# Mutating a minibinder against a Levilactobacillus brevis protein

The target is a maltose acetyltransferase domain-containing protein from Levilactobacillus brevis, possibly just one domain of it.

Target sequence: MAQTEYDKMMAENLYDVNDRQLVDDRSHARDLYETLNQTSFHDKEKLQQLIKQLFGTVGTGSEVRPRFICDYGYNIHVGNNFFANFDCILLPRFKIEVQHLLY

Starting binder: PRRRFRRGRPEYNIRVIEVDGEPEVKLQVTRYDLDDDAPPEVLDKDDPDVEVEATPNHVRIRIYQ

Folding the sequences together gives this model.
């Protein structure tokens, strides 16, 4: 079974960063976060809808205050009540999980 | 001693970049006390309520409250 460049990237192998699918993935994330970064912080519903499209998973009550930048939005997984202050930067090719755990 | 009550959601300031094939995580978490006169807590990866696991293929950040 042929290994995709995404599979190589996630497995920490040498991979082609200029692979068509990986370039398209980064371009898709960029379109979304550029739209988010042009959205008023008062427009909470639009910001919420944008992060639901951008992140791999996002729990209820989570918000991101513009500006935000990432390479691969689908690798970002956040739980409930995650609040990112402005200027968060999540560039890496690997999976990022952020969880707020209550006792 | 009783657990402290917090106001609102913790606020995250996160930068995750790759340096020489390894994740580099800069993290601050701000928690607000219900007492308006109390200063907010600013936590980093060294705080016992903050767990950061960074491996070459996975960054996991967990905040306990």
């Amino acid at each position: 079974m042929a290994q995709t460049e995404y599979d190589k990237m996630m497995a920490e192998n040498l991979y082609d960063v200029n692979d068509r699918q990986l370039v398209d993935d980064r371009s898709h994330a960029r379109d979304l976060y550029e739209t988010l970064n042009q959205t008023s912080f008062h427009d909470k519903e639009k910001l919420q809808q944008l992060i639901k499209q951008l992140f791999g998973t996002v729990g209820t009550g989570s918000e991101v205050r513009p500006r935000f930048i990432c390479d691969y939005g689908y690798n970002i997984h956040v739980g409930n009540n995650f609040f990112a202050n402005f200027d968060c930067i999540l560039l890496p090719r690997f999976k990022i999980e952020v969880q707020h755990l209550l006792y | 001693p009783r657990r402290r009550f917090r106001r609102g959601r913790p606020e995250y300031n996160i930068r995750v970049i790759e340096v020489d094939g390894e994740p580099e995580v800069k993290l601050q978490v701000t928690r607000y006390d219900l007492d308006d006169d109390a200063p907010p807590e600013v936590l980093d990866k060294d705080d016992p309520d903050v767990e950061v696991e960074a491996t070459p293929n996975h960054v996991r950040i967990r905040i306990y409250q």

All structures and effects described here are predictions from a model, and none has been checked in the lab.

## Candidate 1: E18Y

Q: What happens when tyrosine replaces E18 in the binder's first strand?

A: Predicted affinity increases. E18 forms a salt bridge with target R93, whereas Y18 rests against that arginine. An aromatic ring can offer arginine a broad contact surface, which may outweigh the lost charge pair. Nearby, binder I17 gains contact with target L91, while binder V16 and P23 lose touch with target F94. The E18Y design becomes the template.

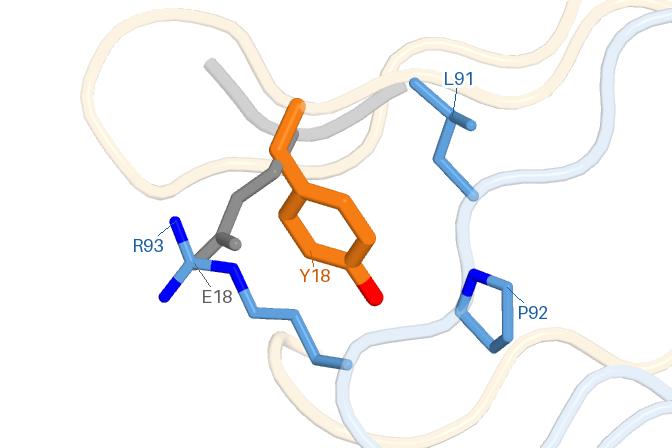
E18Y beside target L91, P92 and R93, with the old side chain in gray, the new one in orange and target residues in blue. These views use one predicted model apiece and draw its polar contacts as dashes; the text goes by what most predictions agree on, which may be fewer bonds.

## Candidate 2: Y18T

Q: How does threonine compare with tyrosine at the same position?

A: The modelled interface deteriorates sharply. Where Y18 lies against target R93, T18 only grazes R93 and F94. Threonine has neither the ring of tyrosine nor the charge of glutamate, and it is probably too short to engage the arginine. The template keeps Y18.

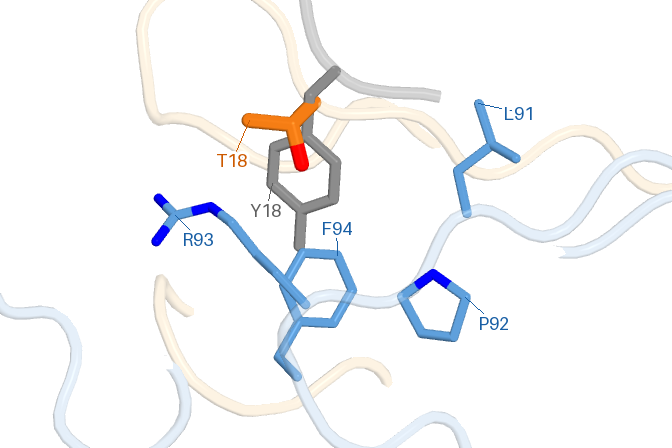
Y18T with target L91, P92, R93 and F94.

## Candidate 3: R9H

Q: What does histidine do in place of the binder's loop residue R9?

A: The predicted effect is negative. R9 makes a salt bridge with target E63, hydrogen bonds to the backbone of G61 and lies against N81 and F83. H9 keeps no lasting contact with the target. Histidine is shorter and mostly uncharged at neutral pH, which likely explains the loss. R9 stays.

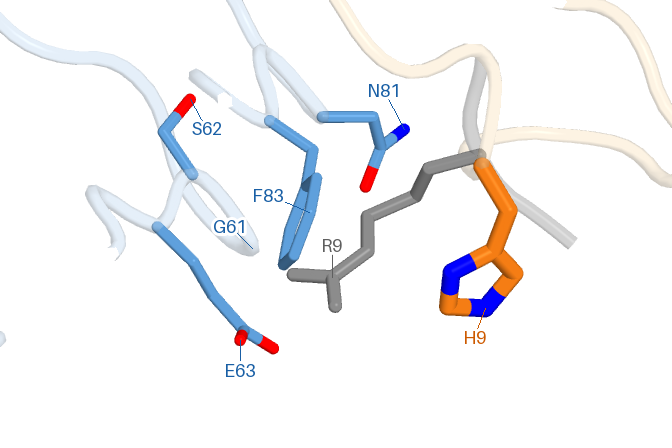
R9H with target G61, S62, E63, N81 and F83.

## Candidate 4: N13H

Q: And what about histidine at N13, in the binder's first strand?

A: This mutation is predicted to weaken binding. N13 only brushes target N85, F86 and C88, and H13 is similarly marginal, skimming F86 and C88. The larger ring earns no firm contact, but these small differences do not really explain the decline. The template is unchanged.

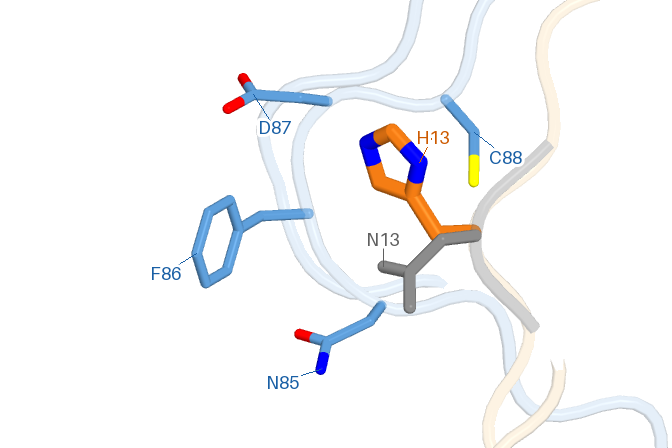
N13H near target N85, F86, D87 and C88.

## Candidate 5: G21A

Q: What is the effect of adding a methyl group to the binder's G21?

A: Predicted affinity decreases steeply. Both glycine and alanine make only glancing contact with target R93 from this loop. Elsewhere, binder N13 gains contact with target N85, and binder R9 loses some with target E63. The cause may lie within the binder, since glycine allows backbone angles that are costly for alanine. G21 is retained.

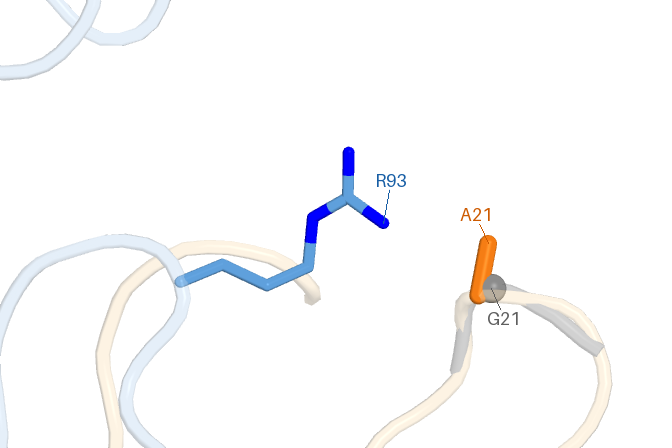
G21A next to target R93.

## Candidate 6: I61E

Q: How does the binder's fifth strand respond to glutamate in place of I61?

A: The predicted effect is strongly negative. In the template, I61 forms backbone hydrogen bonds with target E97 and Q99, pairing the two strands, and its side chain meets V98. With E61, the model cannot place the binder reliably. A charge is probably hard to accommodate against the nonpolar valine. I61 stays.

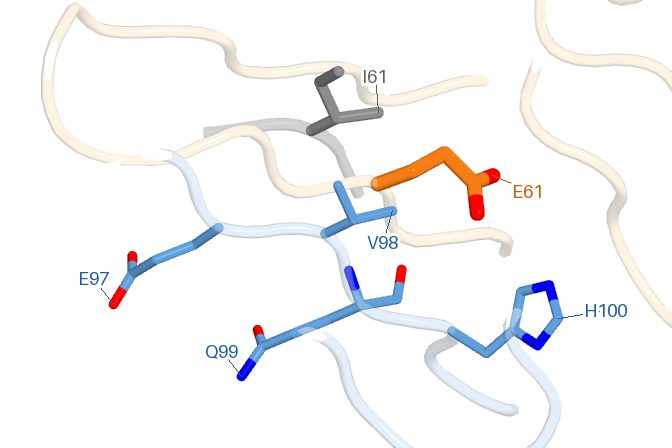
I61E laid onto the earlier design's pose, with target E97, V98, Q99 and H100.

## Candidate 7: Y12K

Q: What follows from exchanging the binder's Y12 for lysine?

A: The modelled interface deteriorates severely. Y12, in the first strand, nestles against target F82, F83 and V98, while its backbone hydrogen bonds to F83 and N85. The lysine variant has no dependable bound arrangement. A flexible, charged chain seems a poor substitute for a ring on this hydrophobic patch, and the template keeps Y12.

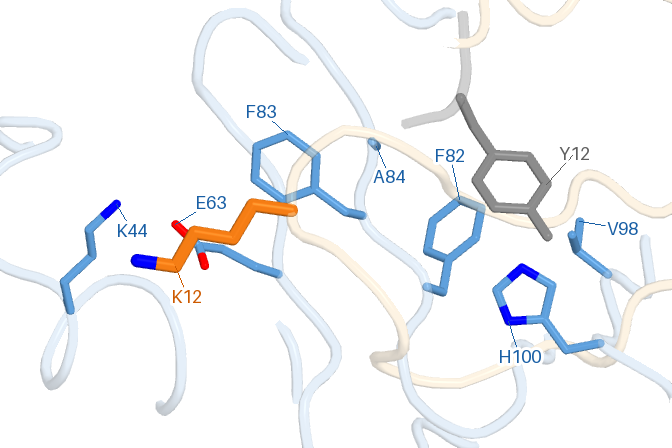
Y12K laid onto the earlier design's pose, with target residues including F82, F83 and V98.

## Candidate 8: I63W

Q: What happens with tryptophan at I63, in the binder's fifth strand?

A: The modelled interface improves. Like isoleucine, W63 touches target H100 and makes backbone hydrogen bonds to Q99 and L101. The partners are the same, but the larger ring may cover the histidine more fully. New contacts also appear between binder N57 and target R93, and between binder H58 and target F94. The template now carries E18Y/I63W.

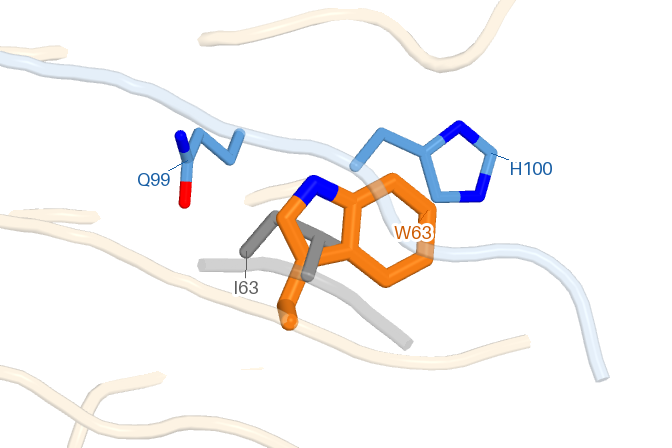
I63W beside target Q99 and H100.

## Candidate 9: V16N

Q: How does asparagine fare in place of V16, in the binder's first strand?

A: It is predicted to weaken binding greatly. V16 sits against target L90 and I96, with backbone hydrogen bonds to I89 and L91. With N16, the binder's position on the target becomes uncertain. Asparagine is close to valine in size, but its polar amide suits these greasy neighbours poorly and it favors strands less. Either could contribute, and V16 remains.

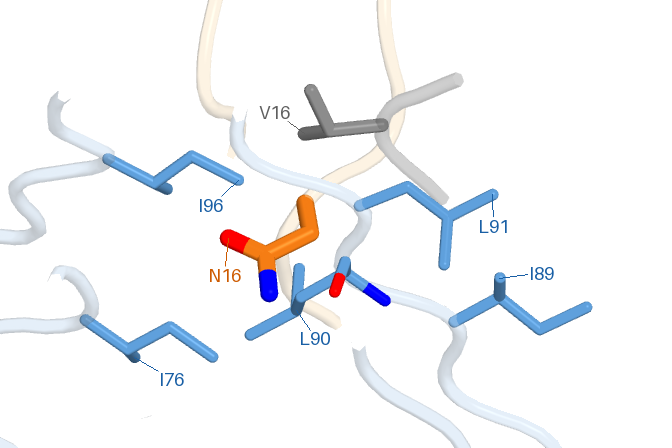
V16N laid onto the earlier design's pose, with target I76, I89, L90, L91 and I96.

## Candidate 10: D36G

Q: What does glycine do at D36, in a binder loop away from the interface?

A: The predicted effect is positive. Neither D36 nor G36 has a persistent target contact, and the only interface change is a lost hydrogen bond from binder N57 to the backbone of target E12. The contacts therefore do not explain the gain, though glycine might ease the loop's shape. The mutation is carried forward, making the template E18Y/D36G/I63W.

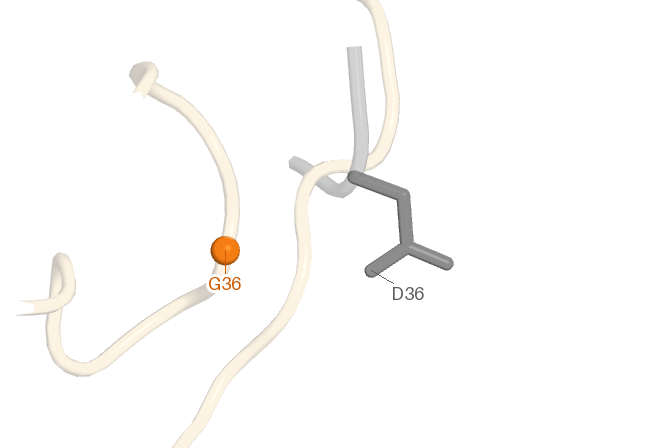
D36G, with the old binder laid onto the new pose and no target residue close enough to be drawn.

## Candidate 11: R9K

Q: How does lysine compare with arginine at binder position 9?

A: Predicted affinity is essentially unchanged. K9 reproduces the salt bridge to target E63, the hydrogen bond to the G61 backbone and the contacts with N81 and F83. Taken with R9H, this suggests that the site needs a long, positively charged side chain, and that either will serve. The template keeps R9.

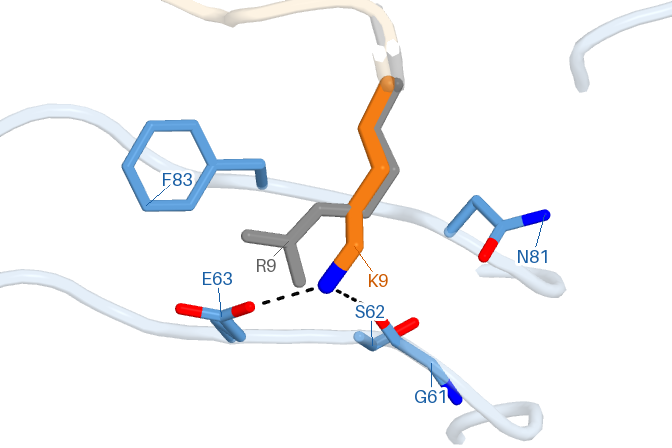
R9K with target G61, S62, E63, N81 and F83.

## Candidate 12: R15N

Q: What happens when the binder's R15, in the first strand, becomes asparagine?

A: The predicted effect is negative, and large. R15 leans on target I89, and N15 keeps that contact while adding a hydrogen bond to the I89 backbone. Meanwhile, binder I14 trades target C88 for F82, and binder R62 loses some contact with target Q99. These shifts offer no clear explanation, although asparagine may destabilize the strand. R15 stays.

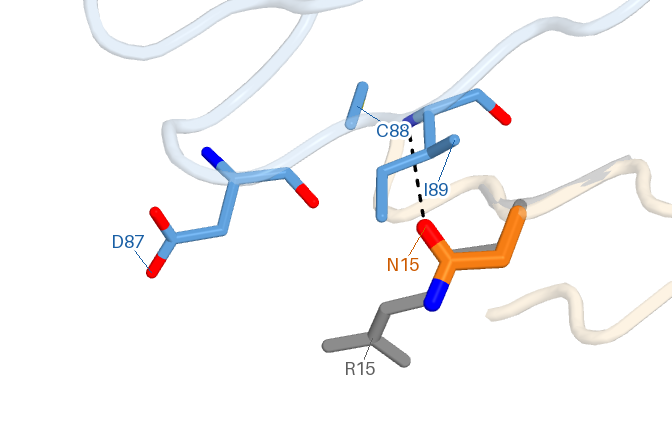
R15N beside target D87, C88 and I89.

## Candidate 13: Y12K

Q: What does Y12K do now that the template includes W63 and G36?

A: Predicted affinity again decreases dramatically. Here Y12 contacts target F82 and V98 and retains its backbone hydrogen bonds to F83 and N85. As before, the model finds no convincing placement for the lysine variant. The intervening mutations do not appear to relieve the need for a hydrophobic side chain here, so Y12 is kept.

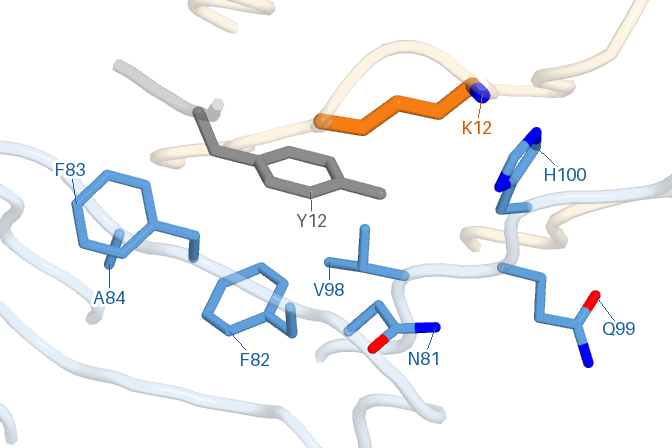
Y12K laid onto the earlier design's pose, with target residues including F82, F83, V98 and H100.

## Candidate 14: N57W

Q: What comes of putting tryptophan at N57, in the loop before the binder's fifth strand?

A: The modelled interface deteriorates. N57 touches target R93 and shares a backbone hydrogen bond with F94. W57 keeps both, reaches target E12, N13 and L14, and adds a backbone hydrogen bond to K95. However, binder H58 loses contact with target F94. The extra contacts bring no net benefit, perhaps because the bulky ring strains the loop. The template keeps N57.

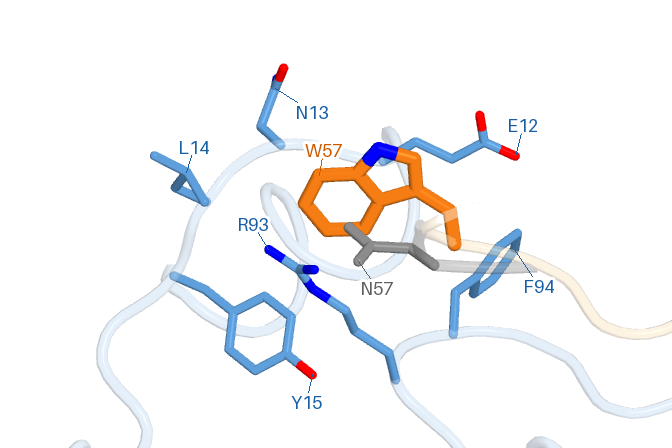
N57W with target E12, N13, L14, Y15, R93 and F94.

## Candidate 15: R62V

Q: How does valine perform in place of R62, in the binder's fifth strand?

A: This mutation is predicted to weaken binding substantially. R62 hydrogen bonds to target Q99 and lies across both Q99 and L101, whereas V62 touches only L101. Valine generally suits strands, but it cannot form a side-chain hydrogen bond and is much shorter. Losing the hold on Q99 is a plausible cause, and R62 remains.

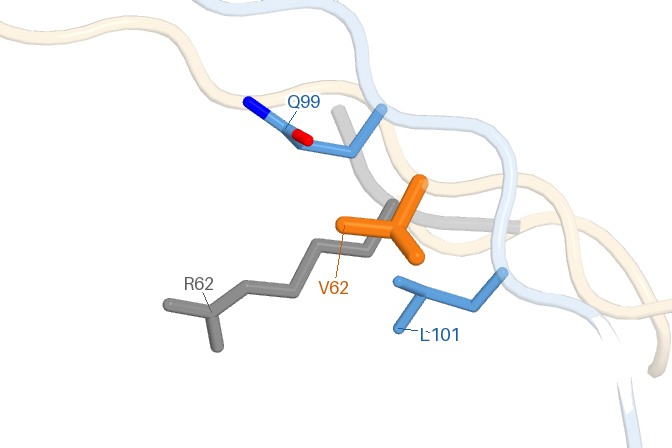
R62V beside target Q99 and L101.

## Candidate 16: L34H

Q: What is the effect of histidine at the binder's loop residue L34?

A: Predicted affinity decreases sharply. L34 only skims target L102, and H34 has no consistent target contact. Binder R62 also loses its hydrogen bond to target Q99, and binder I14 shifts from target C88 to F82. So faint a direct contact hardly accounts for the drop, and leucine may instead help organize the binder's own fold. L34 is retained.

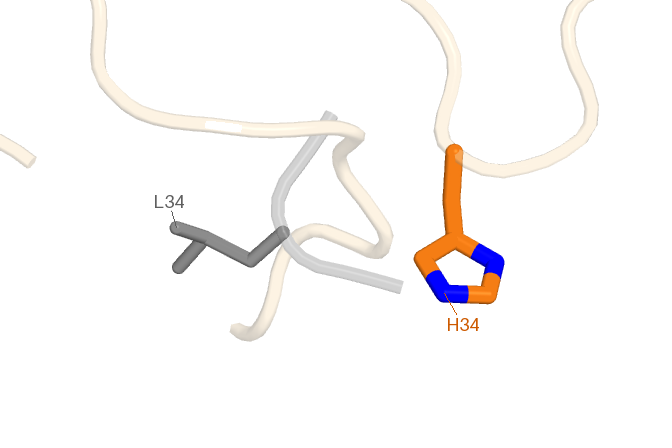
L34H, with the old binder laid onto the new pose and no target residue close enough to be drawn.

## What this target wants from a binder

The best design is E18Y/D36G/I63W. Its interface is modelled with confidence, and its predicted binding is far better than that of the starting design.

Final binder: PRRRFRRGRPEYNIRVIYVDGEPEVKLQVTRYDLDGDAPPEVLDKDDPDVEVEATPNHVRIRWYQ

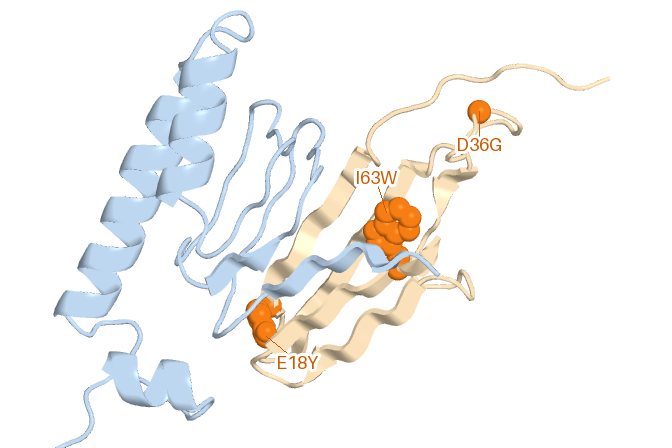
The whole final complex, with the target in pale blue, the binder in pale orange and the side chains that differ from the start as orange spheres.

The predictions favor a binder that holds the target through backbone hydrogen bonds from two strands. The first strand uses Y12, I14 and V16 to pair with target residues between F83 and L91. The fifth uses V59, I61, W63 and Q65 to pair with the stretch from target K95 to Y103.

Along these strands, the model favors hydrophobic side chains at binder positions 12, 16 and 61, facing target F82, L90, I96 and V98. It also prefers aromatic rings at position 18, against target R93, and at position 63, against target H100. Long, positive side chains do well elsewhere: arginine or lysine at position 9 for target E63, and arginine at positions 15 and 62 for target I89 and Q99.

The predictions argue against charged or polar replacements at the hydrophobic positions, shorter residues at 9, 15, 18 and 62, histidine at 13 and tryptophan at 57. They also favor G21, L34 and G36 in the binder's loops, even though these residues make little or no contact with the target.